Student: How does an antibody grip a surface made largely of lysine-rich loops? That is the problem with this site on a C-type lysozyme inhibitor domain-containing protein from Bacteroidota.

The target sequence: MKKTLFSTLFFAISTISLAQMVGNDKTKHGCITSAGYTYSFIKKDCIKVFEQEIKLLSVKDETSFQKQTCIIFSKNNKKAEVFLDSIEGTVLTRTGKKGNYTWKNGDITVGKNTGYYIKKGDNIIYSQ

The starting Fv, numbered sequentially along each chain: VH: EVQLVESGGGLVQPGGSLRLSCAASGFTFSSYWMHWVRQAPGKGLEWVASIDDDGYFKSYADSVKGRFTISADTSKNTAYLQMNSLRAEDTAVYYCARGLSDDDPFVFAYWGQGTLVTVSS VL: DIQMTQSPSSLSASVGDRVTITCRASQSIDNELAWYQQKPGKAPKLLIYSTTTLQSGVPSRFSGSRSGTDFTLTISSLQPEDFATYYCQQSYGSIDPELTFGQGTKVEIK

The predicted pose of the binder on its target:
Amino acid sequence: MKKTLFSTLFFAISTISLAQMVGNDKTKHGCITSAGYTYSFIKKDCIKVFEQEIKLLSVKDETSFQKQTCIIFSKNNKKAEVFLDSIEGTVLTRTGKKGNYTWKNGDITVGKNTGYYIKKGDNIIYSQ
Amino acid sequence: EVQLVESGGGLVQPGGSLRLSCAASGFTFSSYWMHWVRQAPGKGLEWVASIDDDGYFKSYADSVKGRFTISADTSKNTAYLQMNSLRAEDTAVYYCARGLSDDDPFVFAYWGQGTLVTVSS
Amino acid sequence: DIQMTQSPSSLSASVGDRVTITCRASQSIDNELAWYQQKPGKAPKLLIYSTTTLQSGVPSRFSGSRSGTDFTLTISSLQPEDFATYYCQQSYGSIDPELTFGQGTKVEIK
């Protein structure tokens, strides 16, 4: 019978630790993620995804829920930045030939057909 | 020393065409964006067109879309503005400009002396 | 379409005066604003880019600042050679930006 009390106390300690973590919502870049800010390396500032010029939605699947991200291009278009987590952007480097450019970093690719898309490996994960 | 020299301005009738040239020297032409900015007599500055360092991205002000074409010839270190279907409101001094840097292409750090285009009957 | 509203359209000031010129953007443009000086019969000259960065060779009496969508060019102690028209220019956006200038501010020396 006394083991049930110990499990309850351990659960309460876990909830306190989670509440502590939520109370410190600034990132290493000083962005307040609970207010919707994430860090852009290209802009060198905290940004909100929904305020950006180029916005994309996650590809619809079995969930009824779509996520939003954006693409930020460097002024010369030789870098692209995508936001795949709430902390900071992922910067991609332009590759390919004139008229057939893509931007890549590892298995992440940005390209354009009718609209912009983001691939992970061979799979489109976000599109316009 | 960065130098930009515009040429090809003159008097042309409405509906006519004219080709402006911007001869560039003192920098690696293929590493910078080139721009055209115009100024009507007694008026302010108006951006006209931009072309990227490899000639792929081109952009135009709404007032000139479909009538003007920006281009570049890296073998001649020259940017061009082909102006068709000219109108009286296109009368201006036309400046070419170079971007500040590869990373800041839309900051116009270097300007030519300008060439006057007059569209009049 | 981002409009840049520049004020005043003209001003007169004495040598040594502090002069301020304001540009208001119709929307957020981050820090993507440049200031140009143009003397009569001459091409424009870049003074400031990225809101606050002085171009090489520009005297330190010129400075730029921002409050929200309001951008200010300040000349801390006006000199006779500062008689000119001043333009702001925005370059906001990442693809196919539409670059716009303010209408200009003519600064006359008393």

Tutor: Lysine offers a charged tip and a greasy stem, so both acidic and hydrophobic partners are plausible. The structures here, and every verdict on binding, come from computation rather than measurement.

Student: The first trial is VL S94L, in CDR-L3. How does it fare?

Tutor: It is predicted to bind worse. VL Ser94 makes a backbone hydrogen bond to target Glu53, and with leucine the complex cannot be modelled reliably. The extra bulk may be hard to accommodate. The starting design remains the current lead.

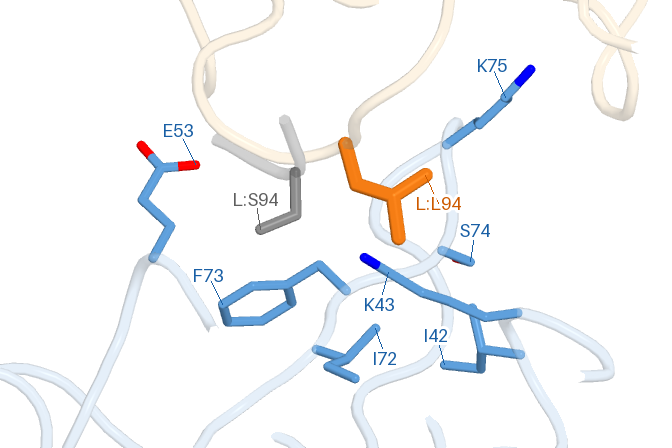
VL S94L near target Glu53 and Phe73, with the old side chain gray, the new one orange and target residues blue. Only one of the repeated predictions is pictured each time, with dashes for its possible hydrogen bonds; only those that persist from model to model count as bonds in the text.

Student: What about VH W33Q, in CDR-H1?

Tutor: This variant is predicted to bind better and becomes the current lead. The tryptophan rests against target Asn76, whereas glutamine only grazes target Lys75 and Asn76. A smaller, polar side chain may suit this polar loop, though the contacts alone do not explain the gain.

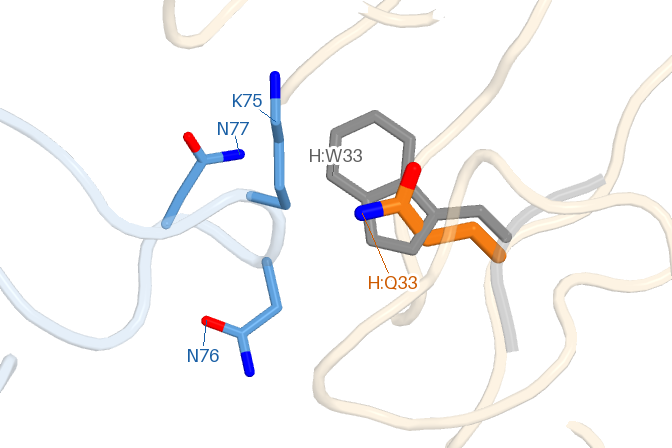
VH W33Q beside target Lys75, Asn76 and Asn77.

Student: And VL D30R, a charge reversal in CDR-L1?

Tutor: Predicted binding is about the same, so it is not kept. The salt bridge to target Lys43 goes, and arginine just brushes target Lys44. As the pose shifts, VH Asp53 loses its salt bridge to target Lys78, while VH Gln33 gains a hydrogen bond to the backbone of target Lys75. Such trades, along with rearranged aromatic packing, may cancel out.

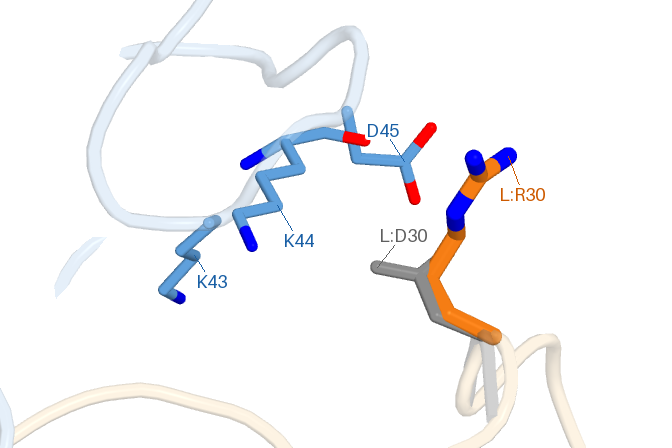
VL D30R near target Lys43, Lys44 and Asp45, with the old binder laid onto the new pose.

Student: What does VH P105A do in CDR-H3?

Tutor: The design is predicted to bind worse. Alanine lies against target Lys75 as proline does, but nearby VH Asp102 loses its hydrogen bonds to target Asn76 and its salt bridge to target Lys78, despite gains elsewhere. Proline's rigidity probably holds the loop in position.

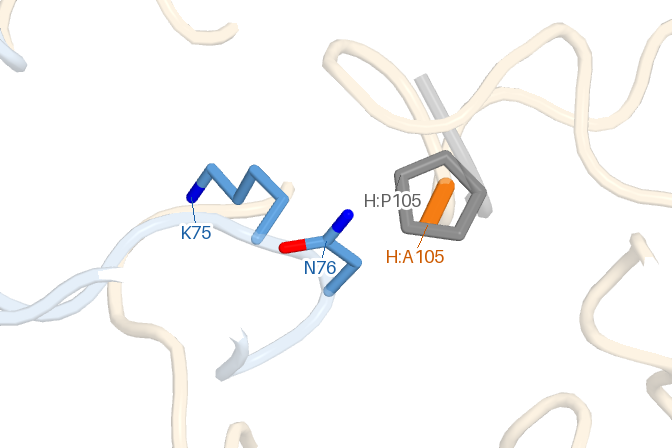
VH P105A beside target Lys75 and Asn76.

Student: Suppose VH D53W in CDR-H2 comes with VH F106D in CDR-H3.

Tutor: Together they are predicted to bind far worse, and no dependable complex emerges. They remove an acid paired with target Lys78 and a ring lying against target Lys75. Either loss could matter, and this trial cannot separate them.

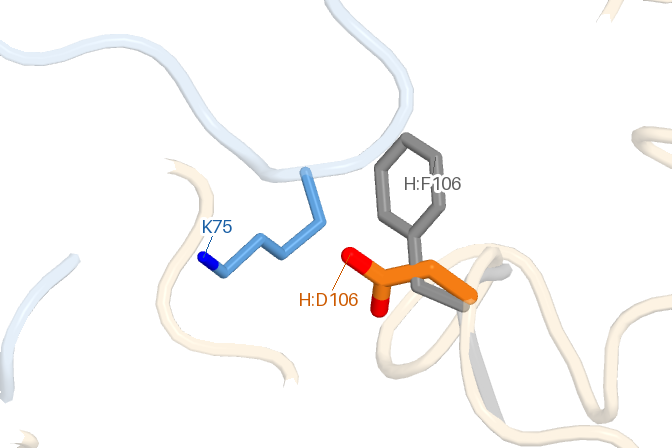
VH F106D near target Lys75, with the variant laid onto the earlier design's pose.

Student: How about VH D102F, in CDR-H3?

Tutor: Worse binding is predicted. Phenylalanine keeps the backbone hydrogen bond to target Asn76 and leans on target Asn76 and Lys78, but forfeits aspartate's side-chain hydrogen bond and salt bridge. Packing apparently cannot replace that polar pairing.

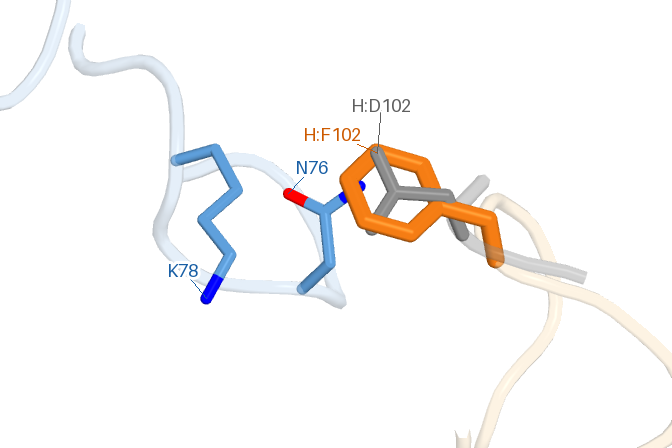
VH D102F beside target Asn76 and Lys78.

Student: What happens with VL Y92Q, in CDR-L3?

Tutor: It is predicted to bind worse than the current lead. The tyrosine only skims target Lys43 and Lys75, yet with glutamine the binder's placement becomes uncertain. The ring might support the loop's shape, but such light contacts leave the cause unclear.

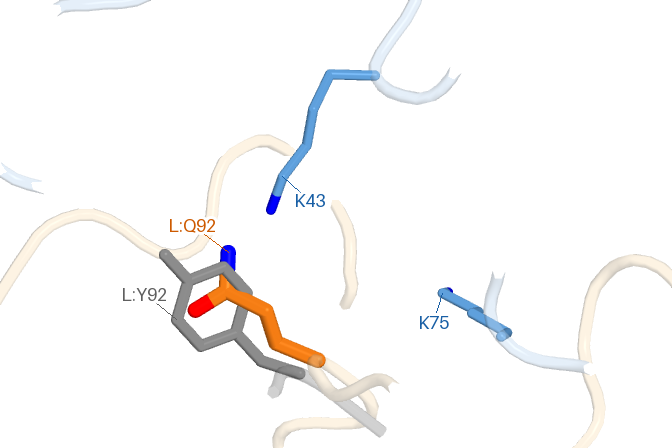
VL Y92Q near target Lys43 and Lys75.

Student: And VH D103Y, in CDR-H3?

Tutor: That one is predicted to bind far worse, with no trustworthy docked arrangement. The aspartate has only marginal contact with target Lys75 and Asn76. Its small size or its charge may matter near these lysines, though that is an inference.

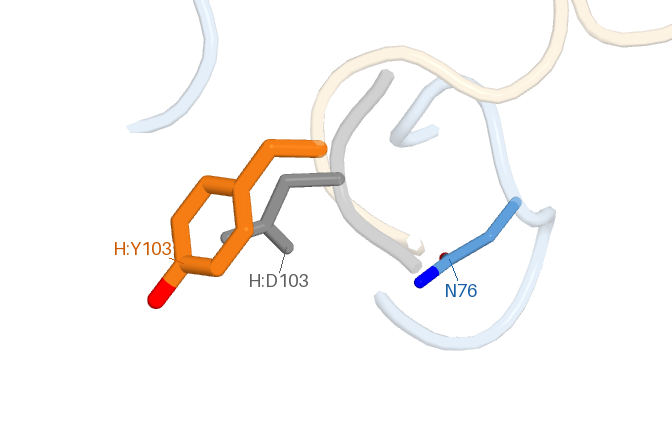
VH D103Y near target Asn76, with the variant laid onto the earlier design's pose.

Student: What if CDR-L3 takes both VL Y92E and VL S94T?

Tutor: The pair is predicted to bind worse. Glutamate forms a salt bridge with target Lys43, but VL Asp30 loses its own, so the lysine merely changes partners. Threonine stays on the fringe of target Glu53 and Phe73, and VL Ser91 loses its backbone hydrogen bond to target Lys75. Neither substitution can be blamed alone.

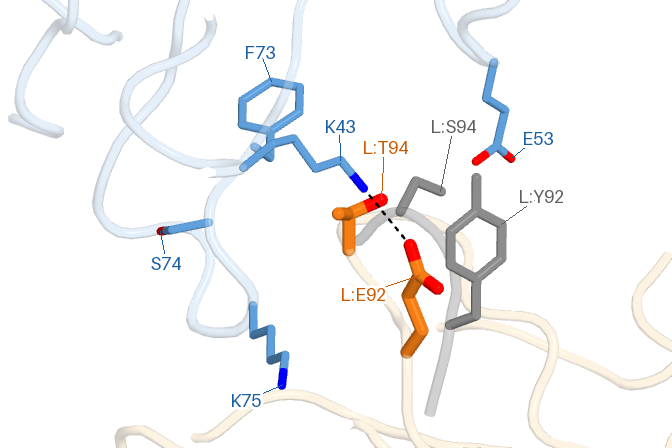
VL S94T and VL Y92E near target Lys43, Glu53, Phe73 and Lys75.

Student: How does VL S94F compare?

Tutor: Binding is predicted to be far worse. In the current lead the serine makes only glancing contact with target Glu53, and phenylalanine leaves the pose unresolved. As with leucine, a large hydrophobic group seems ill suited here.

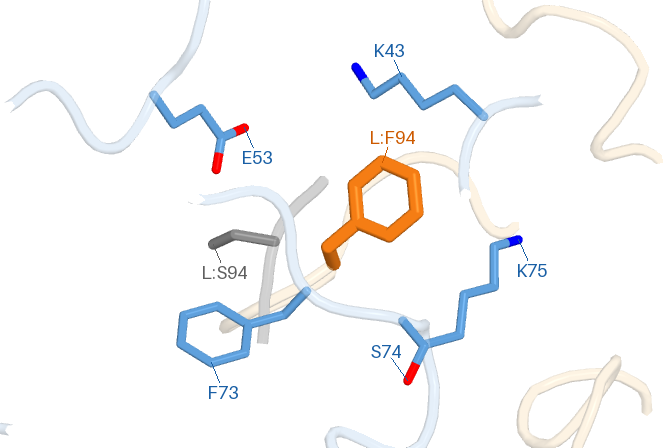
VL S94F near target Glu53, Phe73 and Lys75.

Student: And VL S94L again, now that the current lead carries VH W33Q?

Tutor: Here it is predicted to bind far worse, again without a credible pose. Since the serine scarcely meets target Glu53 in this background, the leucine itself is a likelier problem than a lost hydrogen bond.

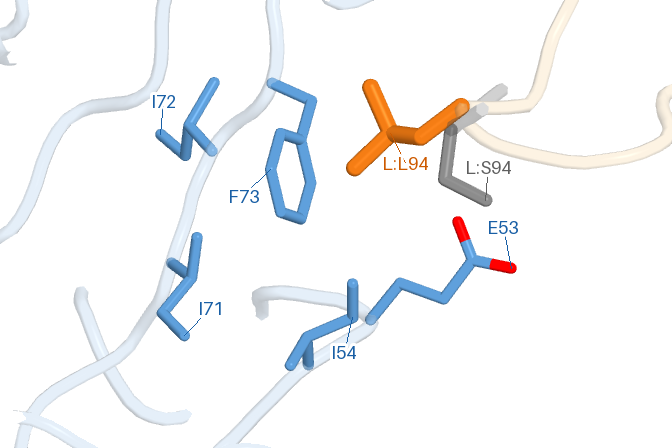
VL S94L near target Glu53, Ile54 and Phe73.

Student: What comes of VH D102L with VL Y92N?

Tutor: This combination is predicted to bind far worse, and its position on the target is unreliable. Leucine cannot supply aspartate's side-chain bonds to target Asn76 and Lys78, and asparagine removes the ring near target Lys43. That fits earlier results at both positions, without showing which matters more.

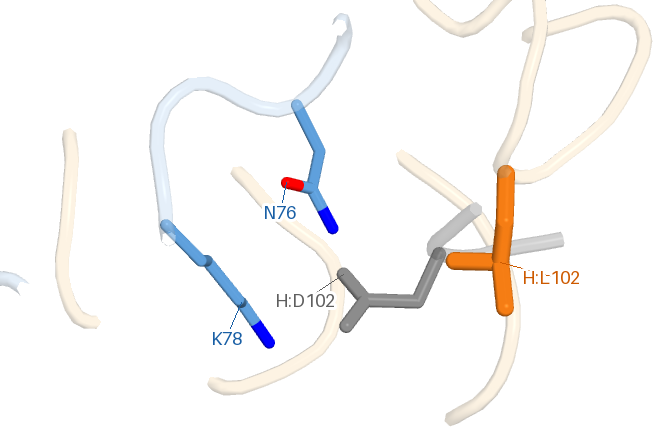
VH D102L beside target Asn76 and Lys78.

Student: What about VL D30R together with VL S91D, in CDR-L3?

Tutor: The result is predicted to bind better, and both substitutions enter the current lead. VL Asp91 keeps serine's backbone hydrogen bond to target Lys75 and adds a salt bridge to it. VL Arg30 gives up target Lys43 to lie along target Lys44 and hydrogen-bond to its backbone. The pose shifts, with VL Tyr92 gaining a hydrogen bond to target Asp45, while VH Asp53 and Asp54 lose salt bridges to target Lys78 and Arg94. Because VL D30R alone is neutral, VL S91D probably drives the gain, though it may need the arginine.

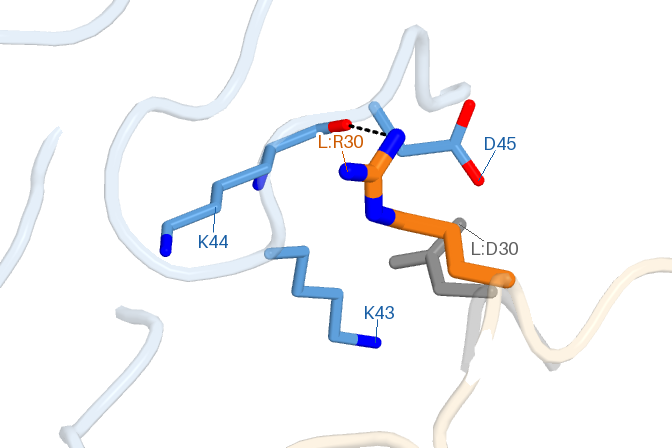
VL D30R near target Lys43, Lys44 and Asp45, with the old binder laid onto the new pose.

Student: How does VH F57M, in CDR-H2, turn out?

Tutor: It is predicted to bind worse. Phenylalanine nestles against target Phe73, Asn77 and Trp103, while methionine hardly reaches Asn77. Salt bridges form elsewhere, including VH Asp53 with target Lys78, but VL Tyr92 loses its bond to target Asp45. A flexible chain seems a poor replacement for a flat ring in this aromatic patch.

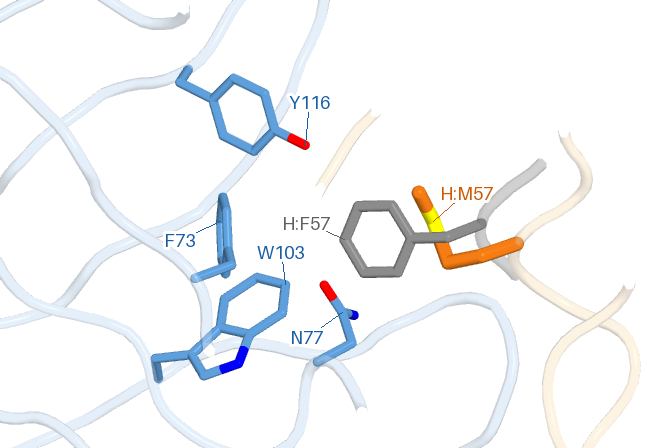
VH F57M near target Phe73, Asn77 and Trp103.

Student: And VL E98W, in CDR-L3?

Tutor: With this substitution the design is predicted to bind better, making it the current lead. Glutamate has no consistent contact, whereas tryptophan spreads over target Phe73, Ser74 and Lys75, plausibly covering unused surface. The pose shifts too: VH Asp53 regains its salt bridge to target Lys78, and VH Phe57 exchanges target Phe73 for Tyr101.

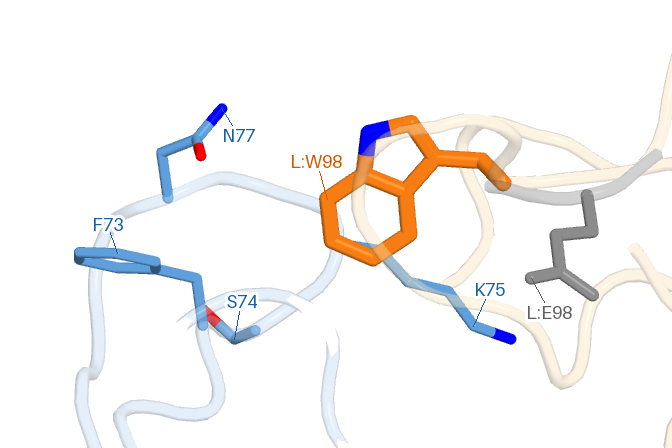
VL E98W beside target Phe73, Ser74, Lys75 and Asn77.

Student: What follows from VL R30S with VL W98I?

Tutor: Far worse binding is predicted. Serine hydrogen-bonds to target Asp45 but lacks arginine's hold on target Lys44, and isoleucine makes no lasting contact where tryptophan covers target Phe73 through Lys75. The pose moves, and VL Tyr92 loses its hydrogen bonds to target Lys43 and Asp45. Both new side chains may be too short, but their effects are not separated.

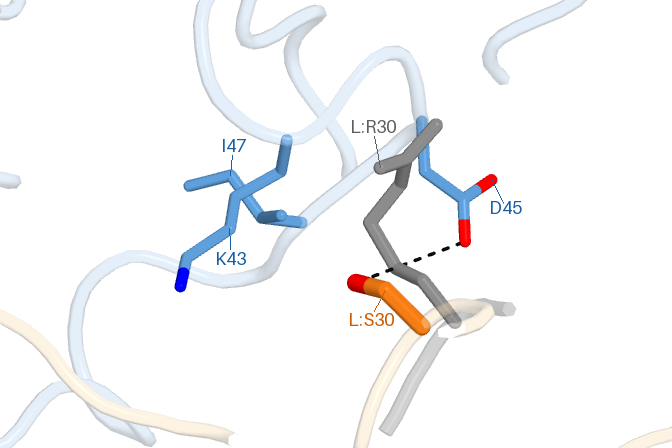
VL R30S near target Lys43, Asp45 and Ile47, with the old binder laid onto the new pose.

Student: Which design is best overall?

Tutor: The one carrying VH W33Q with VL D30R, S91D and E98W. It is predicted to bind far better than the start, and its interface is modelled with confidence.

Its sequence: VH: EVQLVESGGGLVQPGGSLRLSCAASGFTFSSYQMHWVRQAPGKGLEWVASIDDDGYFKSYADSVKGRFTISADTSKNTAYLQMNSLRAEDTAVYYCARGLSDDDPFVFAYWGQGTLVTVSS VL: DIQMTQSPSSLSASVGDRVTITCRASQSIRNELAWYQQKPGKAPKLLIYSTTTLQSGVPSRFSGSRSGTDFTLTISSLQPEDFATYYCQQDYGSIDPWLTFGQGTKVEIK

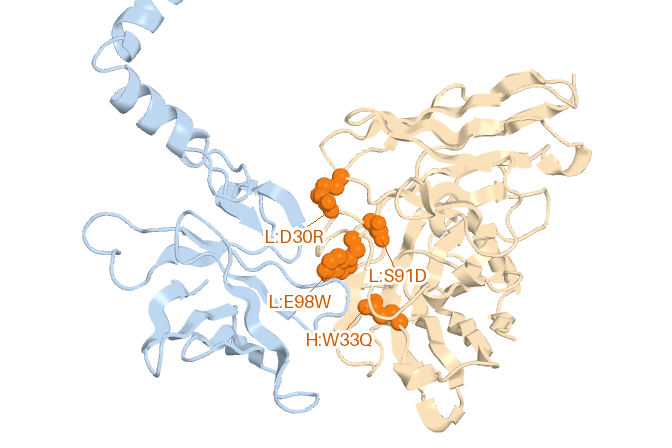
The whole final complex, with the target pale blue, the binder pale orange and side chains that differ from the start as orange spheres.

Student: So what does this target want from a binder?

Tutor: The predictions favor surrounding target Lys75 with both kinds of partner: acids at VL 32 and 91 for its charge, and VH Pro105, VH Phe106 and VL Trp98 for packing. Glutamine at VH 33 reaches its backbone. Target Asn76 and Lys78 suit aspartate at VH 102, with VH Asp53 also pairing with the lysine.

To one side, VH Tyr56 and Phe57 provide rings for the patch around target Tyr101, with VH Asp54 adding hydrogen bonds. To the other, VL Arg30 and Tyr92 engage the stretch from target Lys43 to Asp45.

The predictions argue against large hydrophobic residues at VL 94, VH 102 or VH 103, and against giving up the rings at VH 57, VH 105 or VL 92. They also suggest judging a new salt bridge by what the rest of the interface loses when it forms.